Q: What surface of the target does this nanobody cover?

A: It covers a patch of a STAS/SEC14 domain-containing protein where helices meet strands, with leucines bordered by polar and charged side chains.

Q: Here is the target: MIDPYFKLTVDEPQKLVTMRFKGAQSSQYYTERIINAYGLIDRPWLYRRLMDYRNCETSMSFPDVERMAVYWADLTRGQNSLHYVAILATDALTRARTSTYSHLFPNQDIHTFTELHDALDWLLAMPVSQASQV

And here is the starting nanobody: QVQLQESGGGLVQAGGSLRLSCAASAAIFRLFDMGWYRQAPGKERAAAAAADPGGTAKAADSVKGRFTISRDNAKNTVYLQMNSLKPEDTAVYYCAADFLGDPEDRYWGQGTQVTVSS

Computed backbone of the complex, before any changes:
């Protein structure tokens, strides 16, 4: 069944994961979609990531941001790679919260953008992570 | 913004052919479904053909078998080959790009005129 509130797209040639959020579902709804998406992607830390919140009316709650941070840290245990994340949002509160909470993700380089082309240009300039030897 | 520039329109005799091109200025062209729309005088803009990033194509029933959409992801370009043209194909043809296949997140070109004379 197609989810009208969340879409996951994976572009293998550019190693780009895109998550698009729509509507006004709960913060937990979107958080569960993000966590489930990581379960569908083999070694998601090897991908650049675009998080598109332009049409999402919901701000992620701080407890859900903390939950995502704990999940990501556990998922990437033993990996020595930097993960590049572009947050695409027109809402100033979302962009400010990203700046405030980015320290919770020490192995992510997180930047915010208001325009799609700026976000994509930045992500494509970033290196694609190589598979780690554990 | 994603920018789209159509070319290849013009005047052609009925039964003739034209090939339209649309160049996209998008960082990752594969994130977009590409389409061609047309608007005849006095009518609403309607879909003619579409291609997803993998090249899977659809065409409207009115042009099926005559129009073929194709895309070149390396050149960020989509094409519309129009064969067996009829006077009723006369319209302004618009290129469109749907981000992640979402028609509510669509970018439009400025259009190119196609005129098919009897």

How are variants judged?

A: Every effect rests on a score for a predicted interface, so structures and outcomes alike are computed, not measured. Each variant is built on and compared with the template, the best design so far. Numbering is sequential along each chain, not an antibody scheme, and all mutations are in the binder.

Q: What does D102Y do in CDR3?

A: It is far inferior by the score. Binder Asp102 forms salt bridges with target Arg20 and Lys22, which a neutral tyrosine cannot keep. That loss may be why the variant has no reliable placement on the target.

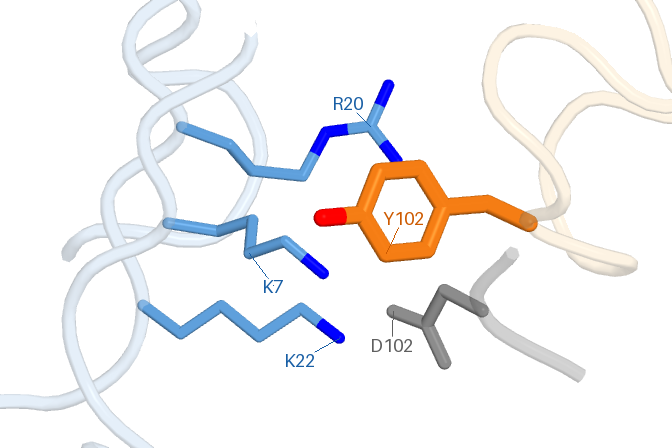
D102Y near target Lys7, Arg20 and Lys22, with the old side chain gray, the new one orange and target residues blue. In every panel, a dashed line is a polar contact in that particular model; the description keeps to bonds found in a majority of the models.

Q: And F99W, in the same loop?

A: This variant is superior by the score and becomes the template. Binder Phe99 rests against target Leu116, whereas tryptophan also reaches Thr18, Leu50 and Leu120, so the larger ring probably fills this mostly hydrophobic patch better. CDR1 adjusts too: binder Leu31 gains target Gln14 and Leu124, and binder Arg30 trades its salt bridge to Asp11 for contact with Gln14.

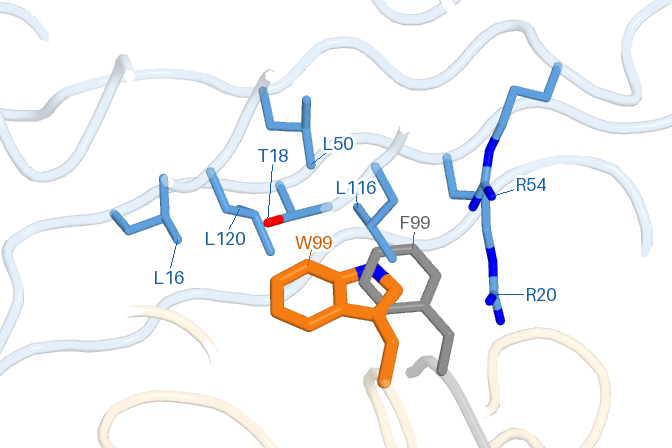
F99W among target Thr18, Leu50, Leu116 and Leu120.

Q: What about L31M+W99V?

A: By the score, it is far inferior. In the template, binder Leu31 and Trp99 together cover target leucines including Leu16, Leu50 and Leu120; the variant cannot be placed with confidence. Valine may leave a gap, but methionine's share is unknown.

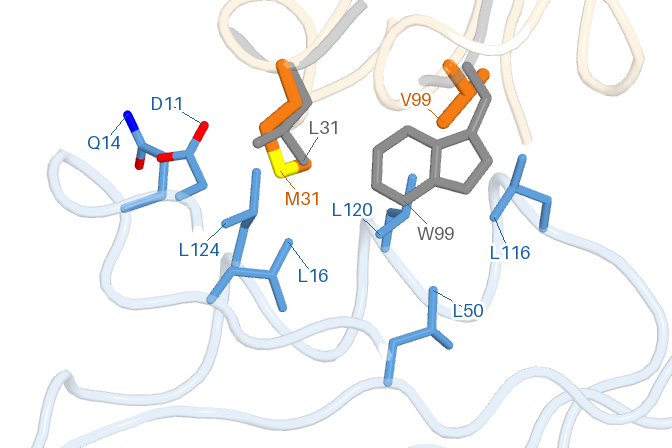
L31M+W99V overlaid on the template's pose, near target Leu16, Leu50, Leu116 and Leu120.

Q: How does R30S+D102Y fare?

A: It scores as far inferior, with no dependable binding geometry. It removes binder Arg30, which hydrogen-bonds to target Gln14 and lies against Leu124, along with the salt bridge from binder Asp102 to target Arg20. Either loss could matter.

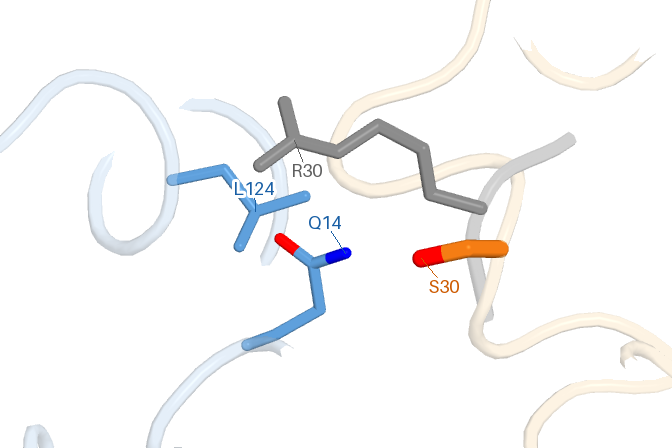
R30S overlaid on the template's pose, beside target Gln14 and Leu124.

Q: What happens with F32L in CDR1?

A: The result is far inferior. Binder Phe32 sits against target Leu116 and Leu120, and with leucine the pose becomes uncertain. Hydrophobicity alone seems insufficient, suggesting that the ring's size or shape matters.

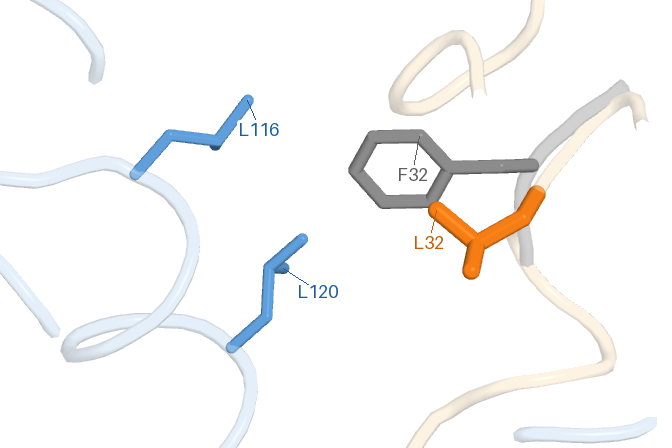
F32L overlaid on the template's pose, beside target Leu116 and Leu120.

Q: And F32T+D105E?

A: That pair is also far inferior by the score, and its contacts are unresolved. Small, polar threonine replaces the ring facing the leucines, while glutamate lengthens binder Asp105, which forms salt bridges with target Arg20 and Arg54. This variant cannot separate the effects.

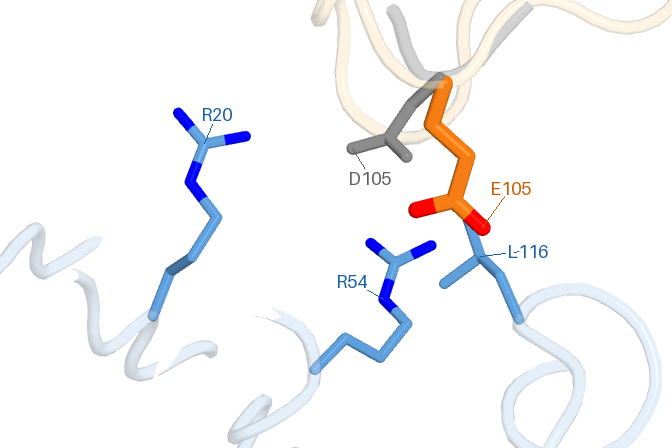
D105E overlaid on the template's pose, near target Arg20, Arg54 and Leu116.

Q: What comes of I28L+L100Q?

A: It is superior by the score, and both mutations join Trp99 in the template. Binder Ile28 has no steady contact, and Leu28 only grazes target His117. Binder Leu100 leans on target Thr9, while Gln100 hydrogen-bonds to Thr9 and Arg20. An amide plausibly suits these polar strand residues, though neither mutation is tested alone.

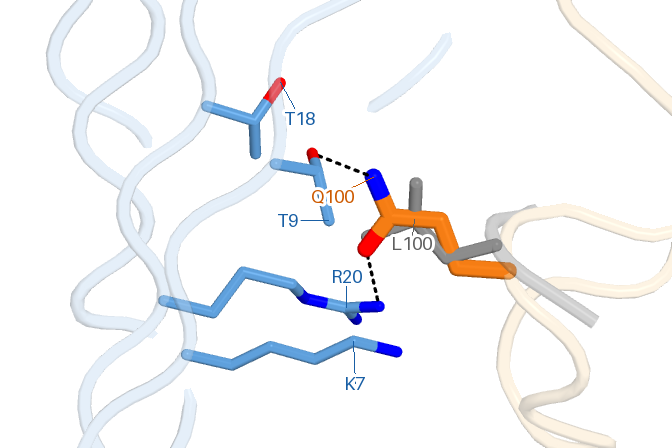
L100Q near target Lys7, Thr9, Thr18 and Arg20.

Q: How about L28E?

A: The score marks it inferior, so Leu28 stays. Glutamate turns a glancing touch on target His117 into a hydrogen bond and also meets Leu120. However, binder Gln3 loses target His117, and binder Ala27 loses Leu120 and Asp121. The new contacts may not repay what the neighbours give up.

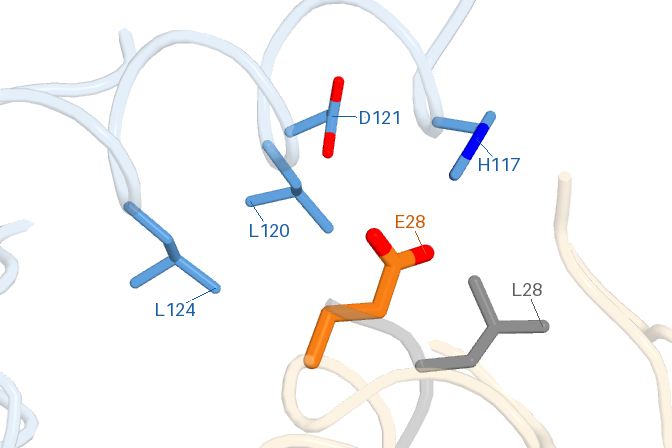
L28E near target His117, Leu120, Asp121 and Leu124.

Q: What does D105E do by itself?

A: It is far inferior to the template. Binder Asp105 pairs with target Arg20 and Arg54 and touches Leu116, but glutamate yields no trustworthy pose. Since the charge is unchanged, side-chain length is the likely problem.

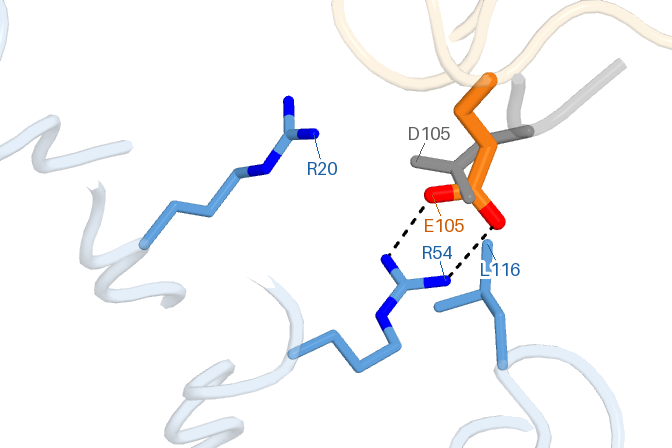
D105E beside target Arg20, Arg54 and Leu116.

Q: And A26T+R30P in CDR1?

A: This one is far inferior by the score, with no settled placement. Binder Ala26 only brushes target Leu124, while binder Arg30 lies against it and hydrogen-bonds to Gln14. Proline cannot keep that bond and may distort the loop, though threonine could contribute.

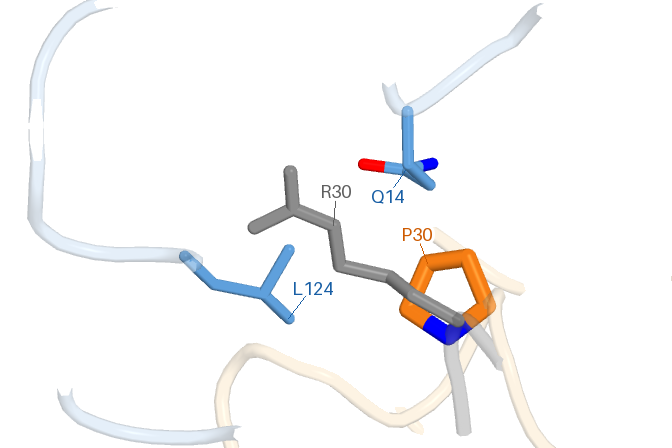
R30P overlaid on the template's pose, beside target Gln14 and Leu124.

Q: What about D105G+Y107A?

A: It comes out far inferior, and the binder's position is uncertain. Glycine removes the acid facing target Arg20 and Arg54, and alanine removes binder Tyr107's ring, which lies against target His117 and hydrogen-bonds to it. Their separate costs are unknown.

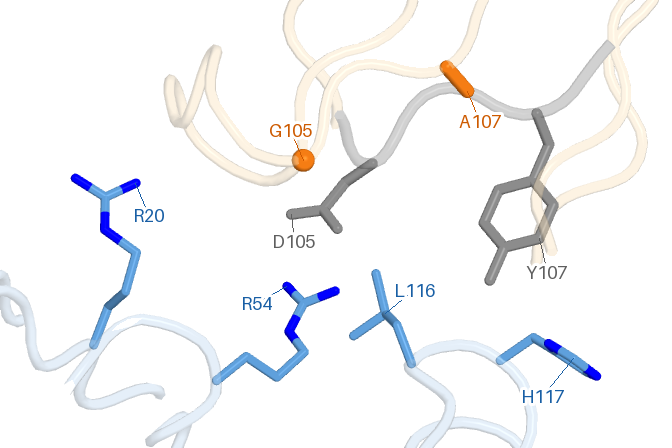
D105G+Y107A near target Arg20, Arg54, Leu116 and His117.

Q: How does W99K compare?

A: By the score, it is far inferior. Binder Trp99 covers target Leu116 and Leu120, whereas lysine gives no convincing arrangement. A flexible, charged side chain is probably a poor match for these leucines.

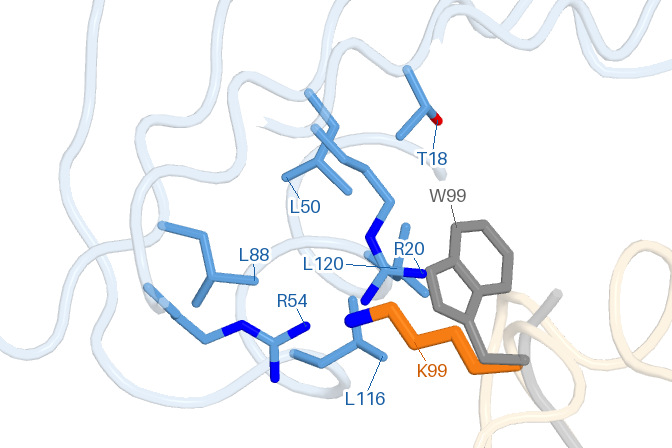
W99K overlaid on the template's pose, near target Arg20, Leu50, Leu116 and Leu120.

Q: What is the effect of L31F+D102Y?

A: The variant is far superior by the score and becomes the template. Binder Phe31 keeps leucine's contacts with target Gln14, Leu16, Leu120 and Leu124 but drops Asp11. Binder Tyr102 lies against target Arg20, replacing a salt bridge. Meanwhile, binder Trp99 regains target Leu50, and binder Gln100 moves its hydrogen bonding from Thr9 and Arg20 to Thr18.

Phenylalanine may fit the leucines more fully, and aromatic rings can pair well with arginine. Yet D102Y is far inferior on the starting design, so either Phe31 outweighs its cost or the changed surroundings now suit tyrosine.

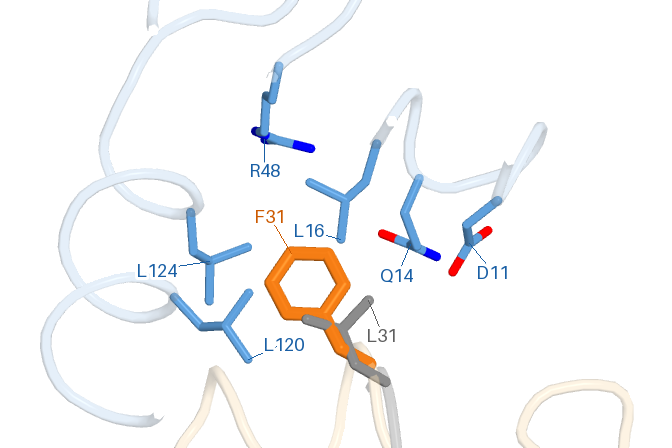
L31F among target Gln14, Leu16, Leu120 and Leu124.

Q: And W99N?

A: It scores as far inferior, without a reliable pose. Small, polar asparagine presumably cannot replace tryptophan's broad contact with target Leu50, Leu116 and Leu120, in keeping with the other mutations at this position.

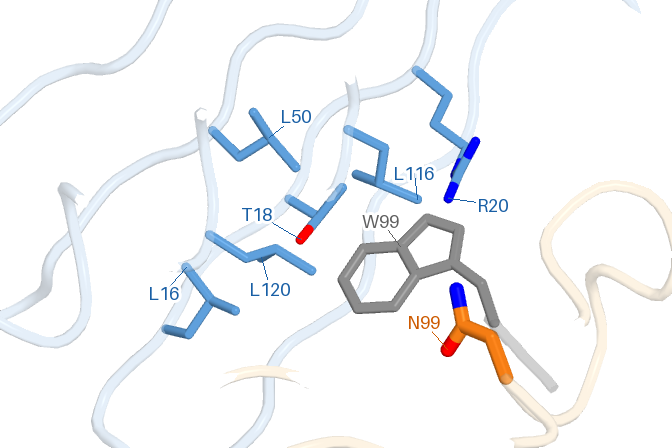
W99N among target Thr18, Leu50, Leu116 and Leu120.

Q: What does A27I+Y102D give?

A: A far inferior variant by the score, whose contacts cannot be assigned. Binder Ala27 sits against target Leu120 and Asp121, where isoleucine may be too bulky. Aspartate removes the ring beside target Arg20, but the paired change leaves tyrosine's own value unsettled.

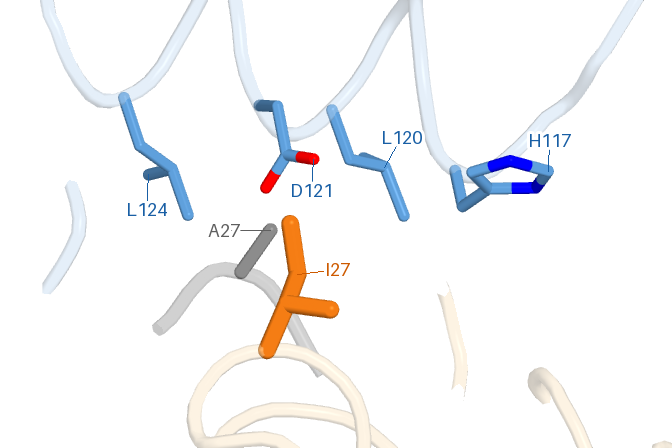
A27I near target His117, Leu120, Asp121 and Leu124.

Q: How does L28F+R30I turn out?

A: It is far inferior to the template. Where Leu28 merely skims target His117, binder Phe28 reaches target Gln14, Leu16, Arg48, Leu120, Leu123 and Leu124. However, binder Ile30 hardly meets target Asp11 and Gln14, lacking arginine's hydrogen bond, and binder Phe31 loses Gln14. CDR1 appears to rearrange, but the contacts do not readily explain so large a drop.

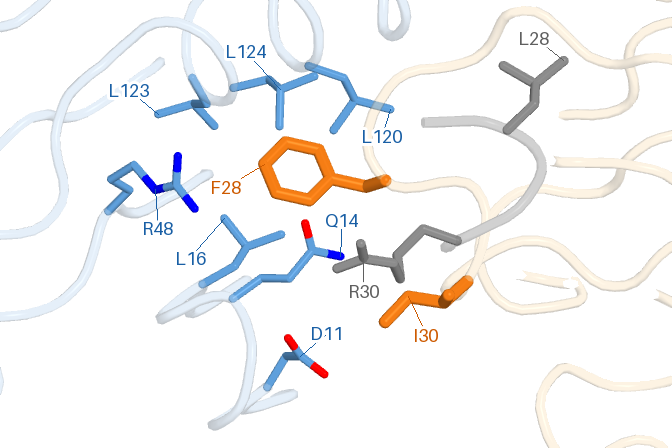
L28F+R30I with the old binder overlaid on the new pose, near target Gln14, Leu16, Arg48 and Leu124.

Q: Which design is best overall?

A: The one carrying I28L+L31F+F99W+L100Q+D102Y, which is far superior to the start by the score and has a confidently predicted interface. Its sequence is: QVQLQESGGGLVQAGGSLRLSCAASAALFRFFDMGWYRQAPGKERAAAAAADPGGTAKAADSVKGRFTISRDNAKNTVYLQMNSLKPEDTAVYYCAADWQGYPEDRYWGQGTQVTVSS

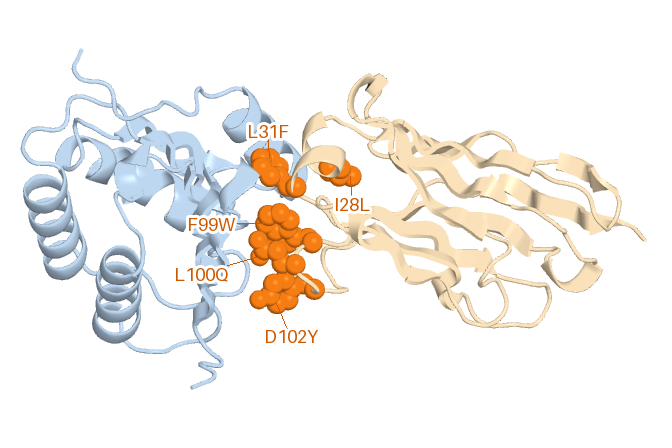
The whole final complex, with the target pale blue, the binder pale orange and side chains that differ from the start as orange spheres.

Q: What does this target want from a binder?

A: The predictions favor aromatic side chains over the target's leucines: binder Trp99 on Leu50, Leu116 and Leu120, Phe32 on Leu116 and Leu120, and Phe31 on Leu16, Leu120 and Leu124. Around them, they favor a short acid, Asp105, against target Arg20 and Arg54, with binder Tyr102 and Glu104 also meeting Arg20. Binder Arg30, Gln100 and Tyr107 supply hydrogen bonds to target Gln14, Thr18 and His117, respectively. Single mutations support Trp99, Phe32 and Asp105; the rest relies on paired mutations or modelled contacts.

The predictions argue against small or charged residues at binder position 99, losing the ring at 32, lengthening the acid at 105 and placing glutamate at 28. Less certainly, they disfavor replacing Arg30 or Tyr107 and adding bulk at 27 or a ring at 28, even when the new side chain touches more of the target.